# Single substitutions in a nanobody against a DUF1330 protein

The starting design was a 113-residue nanobody, modelled against a DUF1330 domain-containing protein from Nostocaceae. Its three CDR loops and part of its framework lay across the target's helices, strands and connecting loops.

Target sequence: MLIMLYYKLVGHTPVAVNSLLEWQDYLHSVQDSGQHLVAETIVGEAKVSTNFSGFDLTFGDPPLLFETMVLGGPHHGRMQRYSTWEQARFGHDRTVIEVMTTSPPDE

Starting nanobody: EVQLVESGGGVVQPGGSLRLSCVASRIILFLGNVAWYRQTPGNQRDWLATINIFGNKYYADSVKGRFTVSRDNAKNTVYLQMNSLRPEDTALYYCRDMYLDYWGQGTLVTVSS

Co-folded model of the target and the binder:
Amino acid sequence: MLIMLYYKLVGHTPVAVNSLLEWQDYLHSVQDSGQHLVAETIVGEAKVSTNFSGFDLTFGDPPLLFETMVLGGPHHGRMQRYSTWEQARFGHDRTVIEVMTTSPPDE
Amino acid sequence: EVQLVESGGGVVQPGGSLRLSCVASRIILFLGNVAWYRQTPGNQRDWLATINIFGNKYYADSVKGRFTVSRDNAKNTVYLQMNSLRPEDTALYYCRDMYLDYWGQGTLVTVSS
Repeated sequence: MLIMLYYKLVGHTPVAVNSLLEWQDYLHSVQDSGQHLVAETIVGEAKVSTNFSGFDLTFGDPPLLFETMVLGGPHHGRMQRYSTWEQARFGHDRTVIEVMTTSPPDE
Repeated sequence: EVQLVESGGGVVQPGGSLRLSCVASRIILFLGNVAWYRQTPGNQRDWLATINIFGNKYYADSVKGRFTVSRDNAKNTVYLQMNSLRPEDTALYYCRDMYLDYWGQGTLVTVSS
């Protein structure tokens, strides 16, 4: 449980952080910089926001460290996760198109 | 299994303020992205605000400017500060951890003269 749970972003590359305190210091240091924001797009009443997440509870290889959230509107609560900044950028754009053009999933 | 616990609800006059708290029922689990919702009888839950682990905050238009979401990661707690409360804010308020998809049982807010 103590392994590779928390990450910081160096440029666009996630790097593991060894302690919760160091990770909390990182979060404070970048809070206002916007460096963790990959993209944000308003679609009608919804906002599609894609960010570096800073942690991964799935313990996957590679870890899923970026996420798109849809906030508001009929697609509210939709999430998609990614391992790299580039995947997140492409996933963001796909999500925007889907929010503009599709009905929300029934399940 | 993680469950969330809301607290801080109560009865308040219009124009008043309340602060709600959201904690995990198990101290070993870290709250991720947390969202607040409210519900009136017979209706679906309405999204109000979301805060991510970096402290970025997102609000529904209906509460923007009146409600503020915040977090204290050292206490593993997320807050909803509700100001300028109106009778239409009367509802059962829930927090949800978006990563684990768990909800609390809700805390009642009543705004009446």

Residues are numbered sequentially along each chain, not by an antibody scheme. On the helical side of the site, binder F30 in CDR1 rested on target W23, while binder I53 and F54 in CDR2 settled around target L27. Over the strands, binder Y58 lay on target K47, S49 and L71, and binder N33 hydrogen-bonded to target E67. The binder's framework residues Y37 and W47 met target H76, and its CDR3 residue Y99 reached the target loop carrying F55 and L57.

All structures and effects described here were computed, and none was confirmed by experiment. Each mutant carried one substitution in the binder and was compared with the reference, meaning the best design up to that point.

## 1. N52E

N52E, in CDR2, was predicted to destabilize the complex. The original asparagine only grazed target N51, and the mutant could not be placed reliably on the target. A longer, charged side chain may have been hard to accommodate beside the strands, but the contacts did not establish a cause. The starting design remained the reference.

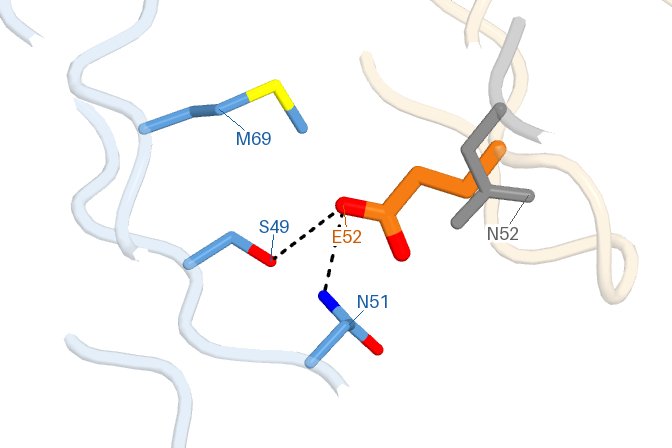
N52E near target S49, N51 and M69, with the old side chain in gray, the new one in orange and target residues in blue. In every panel, a dashed line is a polar contact in that particular model; a bond that most other predictions lack is treated as absent in the text.

## 2. Y58K

Y58K was predicted to be very harmful and was discarded. The tyrosine had lain against target K47, S49 and L71 and made hydrogen bonds to S49 and N51. With lysine, no trustworthy arrangement of the complex emerged. A positive charge would plausibly be unwelcome between the target's positive K47 and nonpolar L71.

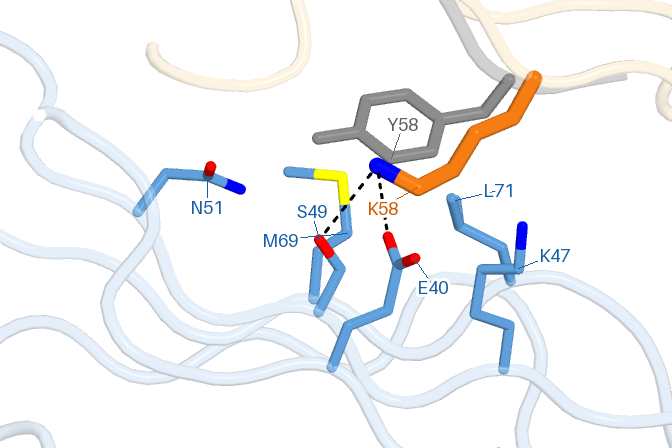
Y58K with target E40, K47, S49, N51, M69 and L71.

## 3. G55L

The CDR2 substitution G55L was predicted to be harmless. Glycine had scarcely reached target Q31, whereas leucine rested against it. A nonpolar side chain probably gained little from meeting a polar loop residue, and the reference kept its glycine.

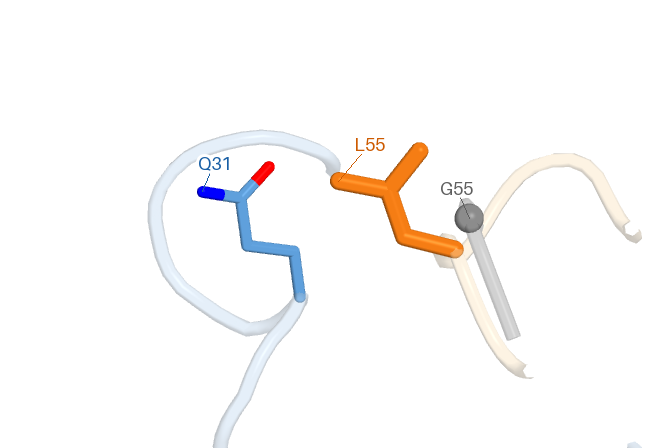
G55L beside target Q31.

## 4. F54I

F54I was predicted to be harmful. The phenylalanine had nestled among target Y26, L27, V30, H36, F52, S53 and G54, in a pocket formed by helix, strand and loop. Isoleucine retained only L27 and H36. Although also hydrophobic, its shorter, branched shape apparently could not span the pocket as the ring had, so phenylalanine stayed.

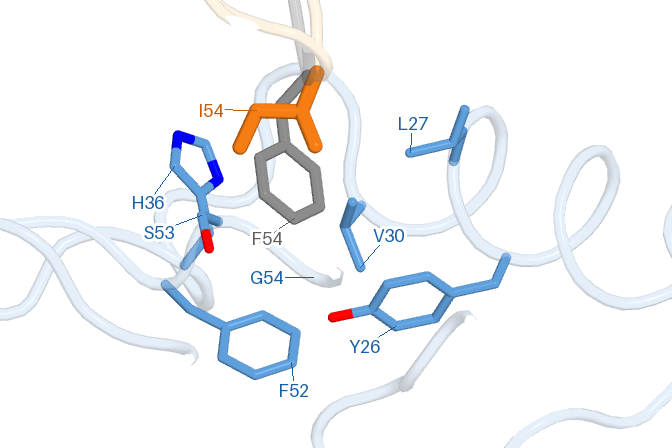
F54I among target Y26, L27, V30, H36 and F52.

## 5. F54L

Leucine at the same position, F54L, was predicted to destabilize the complex and was not kept. In place of the ring's well-defined seat between target Y26, H36 and their neighbors, the model gave no dependable placement. Together with the isoleucine result, this suggested that hydrophobicity alone did not satisfy the pocket.

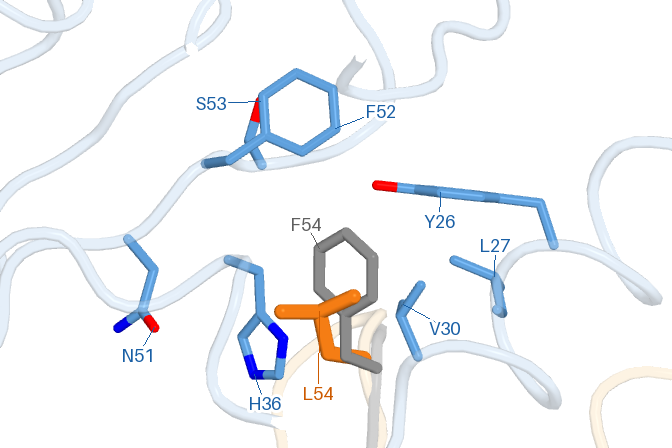
F54L laid onto the reference's pose, with target Y26, L27, V30, H36 and F52.

## 6. Y99N

In CDR3, Y99N was predicted to stabilize the complex, and this mutant became the reference. Tyrosine had leaned on target F55, L57 and R81, with hydrogen bonds to D56 and the L57 backbone. Asparagine kept only the F55 contact but formed a hydrogen bond to target E67. Elsewhere, binder F30 gained packing against target Y6 and F55.

An amide can donate a hydrogen bond to a carboxylate, and the smaller side chain may also have let CDR1 settle closer. A residue with many contacts was therefore not necessarily the best occupant of its position.

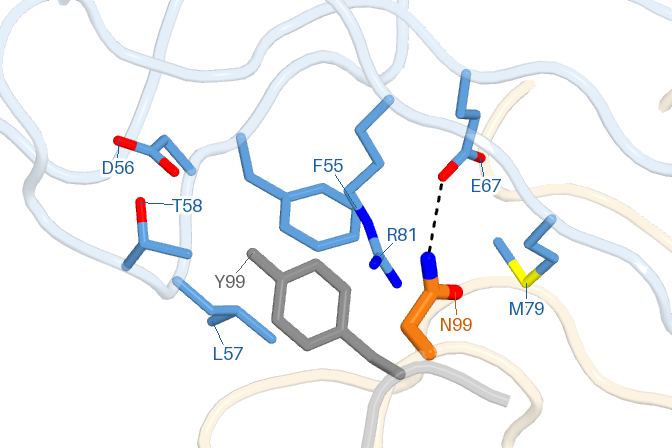
Y99N with target F55, D56, L57, E67 and R81.

## 7. L100R

The neighboring substitution L100R was predicted to be helpful. Both leucine and arginine lay against target L57, so the contacts did not explain the gain. Arginine's long hydrocarbon stem can preserve such packing while its charged tip faces water, which may have suited this spot. The reference now carried Y99N + L100R.

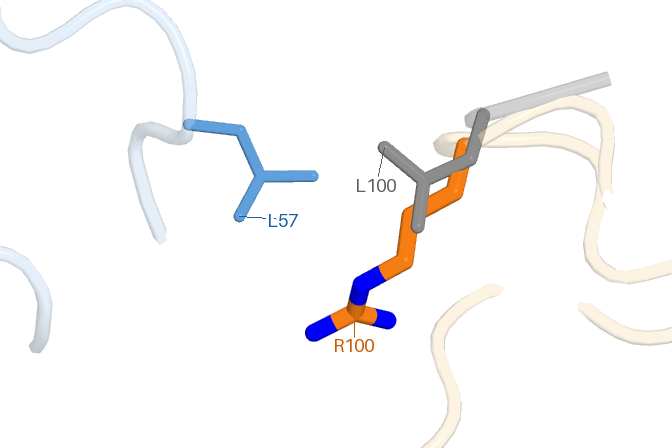
L100R beside target L57.

## 8. F54S

F54S was predicted to destabilize the complex severely and was dropped. Serine made a hydrogen bond to target H36 but gave up the ring's packing on target Y26, L27, V30, H36, F52 and S53. A small polar contact was evidently poor compensation for leaving a largely hydrophobic pocket unfilled.

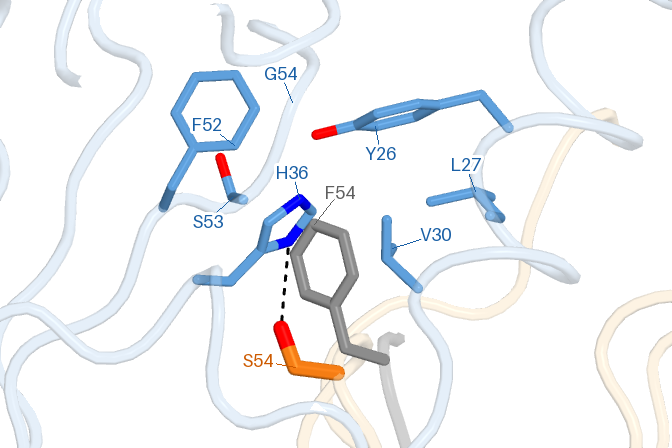
F54S among target Y26, L27, V30, H36, F52 and S53.

## 9. F30Y

Adding a hydroxyl in CDR1, through F30Y, was predicted to be harmful. In the reference, the phenylalanine touched target L5, Y6, W23 and F55. Tyrosine held on to W23 alone, and binder F54 also lost its contact with target S53. The hydroxyl may have displaced the ring from its mostly nonpolar surroundings. The reference was unchanged.

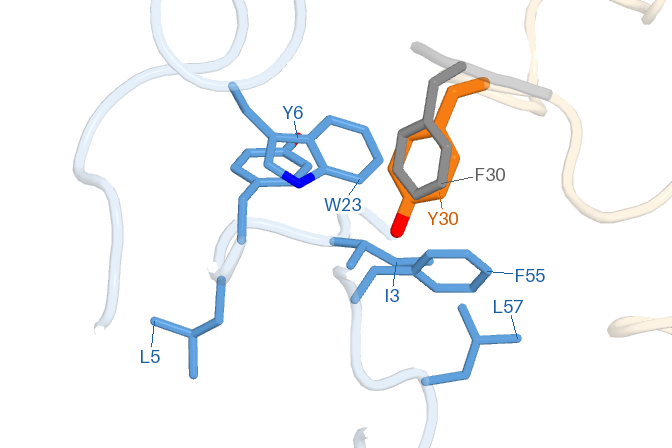
F30Y with target L5, Y6, W23 and F55.

## 10. F30I

F30I was predicted to destabilize the complex and was set aside. Isoleucine still met target W23 but no longer reached L5, Y6 or F55. Since this substitution added no polarity, the likely cause was the loss of the ring's reach and flat face among the target's aromatic residues.

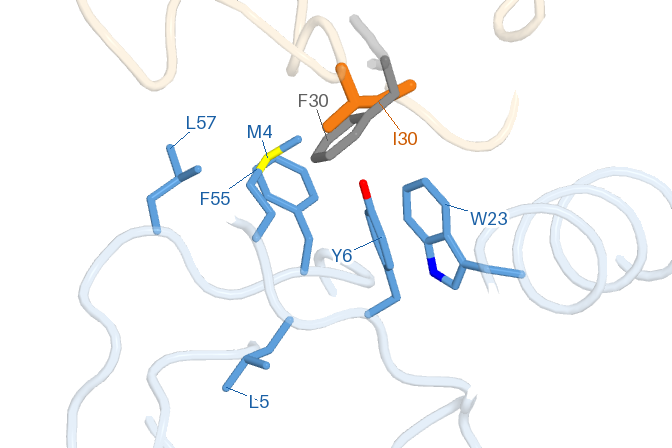
F30I near target L5, Y6, W23 and F55.

## 11. N99D

Exchanging amide for acid, N99D was predicted to be harmless. Aspartate preserved the packing on target F55 and formed a salt bridge with target R81. However, the hydrogen bond to target E67 gave way to a close approach of two negative charges, and binder N33 lost touch with target M69. Attraction and repulsion may have roughly cancelled, and asparagine was retained.

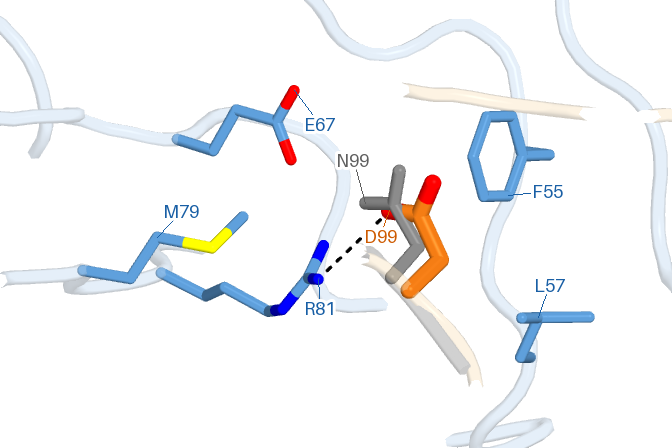
N99D with target F55, E67 and R81.

## 12. N99M

N99M was predicted to be highly harmful and was not carried forward. Methionine rested on target F55, as asparagine had, but made no hydrogen bond to target E67. Set beside the tyrosine and aspartate results, this suggested that a short polar side chain best suited the space near the target's charged E67 and R81.

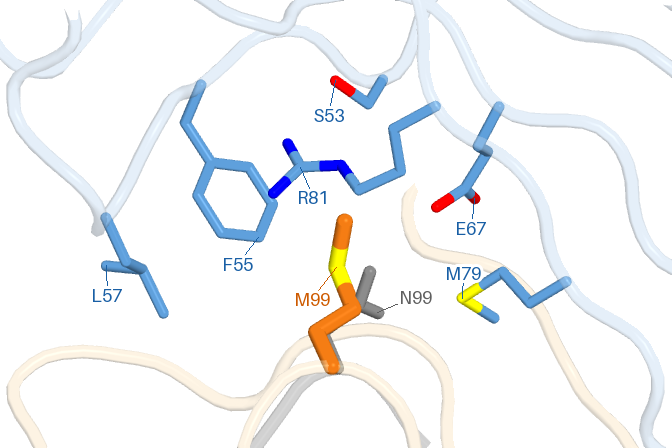
N99M near target F55, E67, M79 and R81.

## 13. T50W

T50W, in CDR2, was predicted to leave stability about the same, so threonine stayed. Tryptophan contacted target L71 just as threonine had. Binder M98 gained packing on target M69 while binder N33 lost it, and binder Y58 lost both its packing and its hydrogen bond with target S49. The added bulk seemed to redistribute contacts without a net benefit.

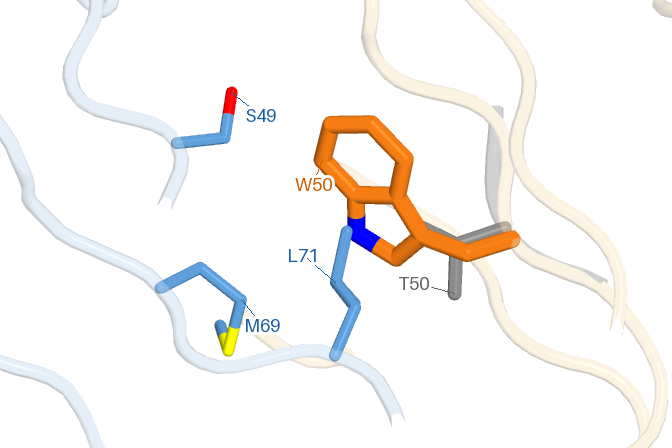
T50W with target S49, M69 and L71.

## 14. F54H

F54H was predicted to be harmless, though it did not displace the reference. Of the phenylalanine's packing partners, histidine kept only target H36, but it added a hydrogen bond to the backbone of target F52. Binder L29 also came to rest on target L20. Histidine is flat and aromatic, unlike isoleucine, leucine or serine, and that shape together with the new contacts may have offset the lost packing.

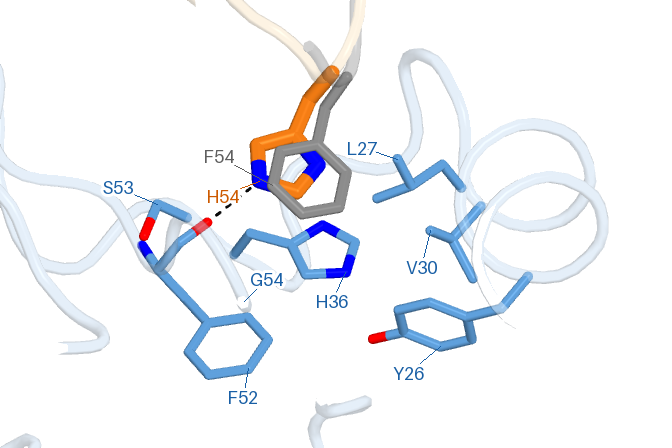
F54H among target Y26, L27, V30, H36 and F52.

## 15. T50E

T50E was predicted to destabilize the complex greatly and was rejected. Where threonine had sat against target L71, glutamate only brushed M69 and L71. The losses spread to the packing of binder N33 on target M69, that of binder W47 on target G72, and the hydrogen bond from binder Y37 to target H76. Because the much larger tryptophan had been tolerated, the probable cause was a charge placed against a hydrophobic patch.

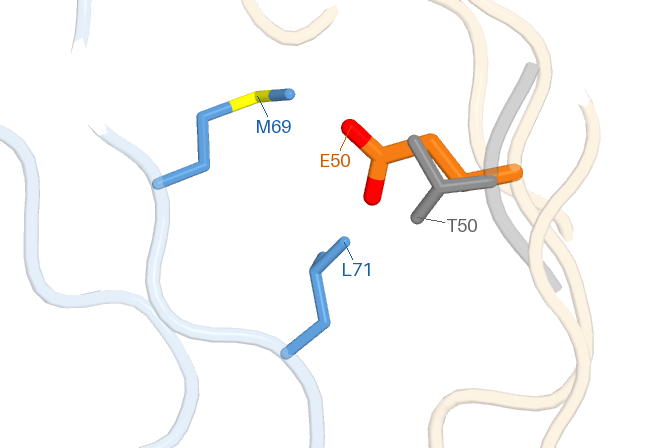
T50E beside target M69 and L71.

## 16. Y58I

Y58I was predicted to be helpful and joined Y99N + L100R in the reference. Isoleucine gave up the tyrosine's packing and hydrogen bond with target S49, kept K47 and L71, and reached E40. Elsewhere, binder D61 formed a salt bridge with target K47, binder M98 met target L71, and binder F54 regained contact with target G54.

A compact, uncharged side chain may have let the surrounding surfaces fit more closely, without the repulsion suspected for lysine. As with Y99N, several of the new contacts appeared away from the substituted residue.

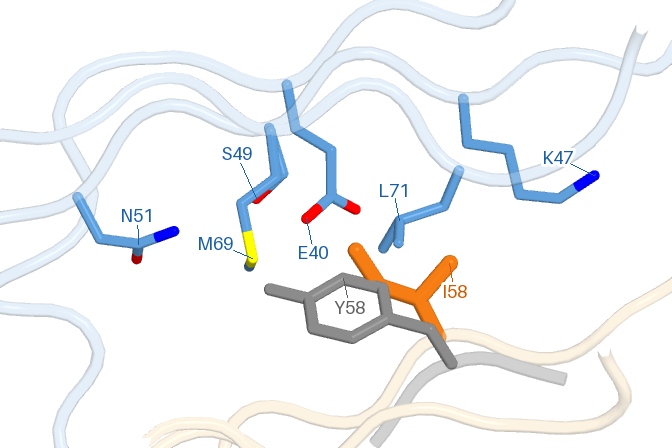
Y58I with target E40, K47, S49 and L71.

## 17. I53M

The CDR2 substitution I53M was predicted to be very harmful, and isoleucine was kept. It had fitted against target W23, L27 and F55. Methionine lost L27, and binder F54 slipped away from target G54. The stiffer, branched isoleucine may have both filled this corner and braced the adjacent ring, although these modest contact changes only partly explained so large an effect.

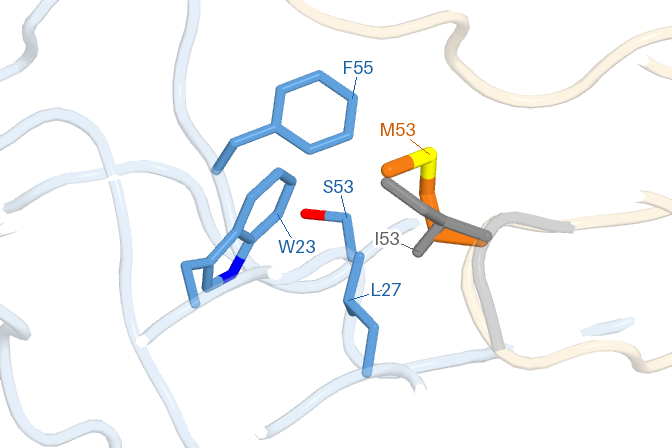
I53M with target W23, L27, S53 and F55.

## 18. F54T

F54T was predicted to destabilize the complex strongly and was discarded. The reference phenylalanine had filled the pocket lined by target Y26, L27, V30, H36 and F52 through G54, while its backbone hydrogen-bonded to that of target D32. Threonine touched only H36. Binder N56 gained a hydrogen bond to target S49, but binder Y37 lost its packing on target H76. Like serine, threonine was probably too small and polar for the pocket.

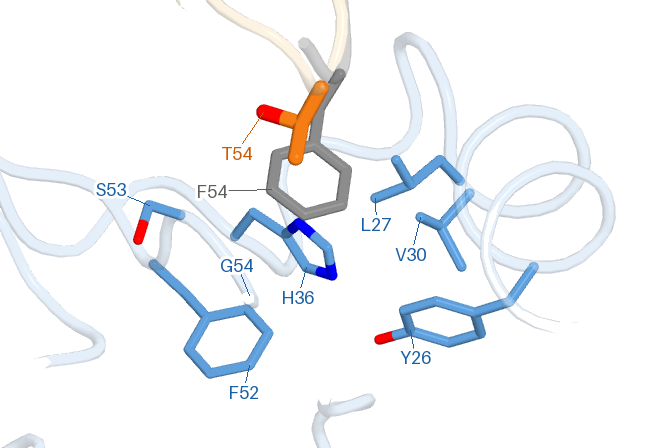
F54T among target Y26, L27, V30, H36, F52 and G54.

## 19. F30W

Enlarging the CDR1 ring with F30W was predicted to be severely harmful, and the reference stood. Phenylalanine had been tucked against target Y6, W23 and F55, whereas the mutant's position on the target was too uncertain to assign contacts. Tryptophan may have been too bulky for a site that tyrosine and isoleucine had also suited less well.

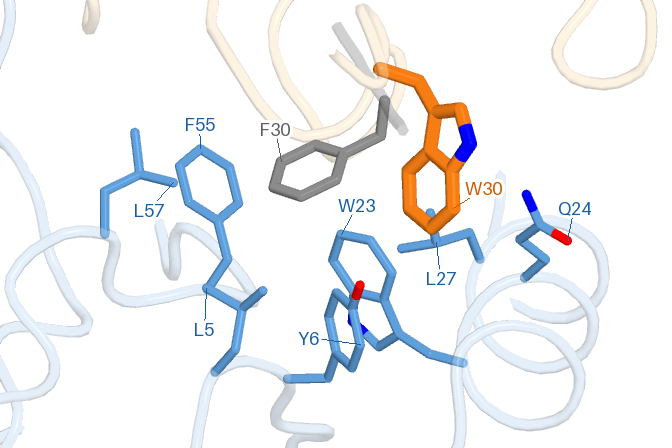
F30W laid onto the reference's pose, with target Y6, W23, L27 and F55.

## The final design

The best design overall carried Y58I + Y99N + L100R and was predicted to form a far more stable complex than the starting nanobody.

Final nanobody: EVQLVESGGGVVQPGGSLRLSCVASRIILFLGNVAWYRQTPGNQRDWLATINIFGNKIYADSVKGRFTVSRDNAKNTVYLQMNSLRPEDTALYYCRDMNRDYWGQGTLVTVSS

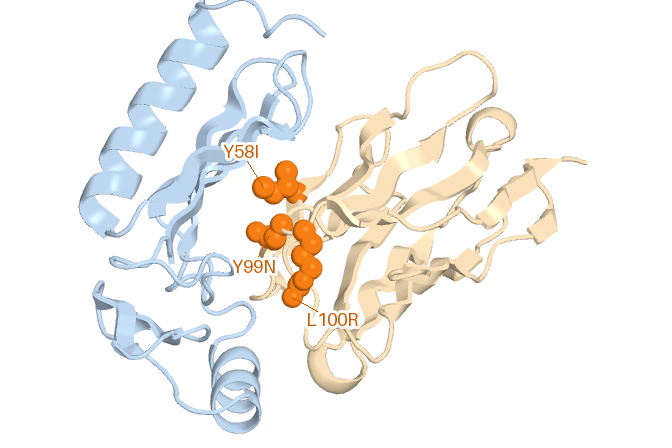
The whole final complex, with the target in pale blue, the binder in pale orange and the side chains of Y58I + Y99N + L100R as orange spheres.

## What this target wanted from a binder

On the helical side, the predictions favored closely fitted hydrophobic shapes. Binder position 54 needed an aromatic ring in the pocket around target Y26, L27, V30, H36 and F52. Phenylalanine served and histidine was comparable, while aliphatic residues did worse and small polar ones much worse. Beside target W23 and F55, binder position 53 favored isoleucine over methionine, and position 30 favored phenylalanine over tyrosine, isoleucine and especially tryptophan.

Over the strands, the predictions favored uncharged side chains near target L71. Isoleucine did best of the residues tried at binder position 58, and either threonine or tryptophan served at 50. Lysine at 58 and glutamate at 50 or 52 were choices to avoid. Binder N33, Y37, W47 and D61 supported the modelled interface, but they were never varied.

In CDR3, the predictions favored a short polar residue at binder position 99, either asparagine pairing with target E67 or aspartate pairing with target R81, over tyrosine or methionine. At binder position 100, against target L57, they favored arginine over leucine.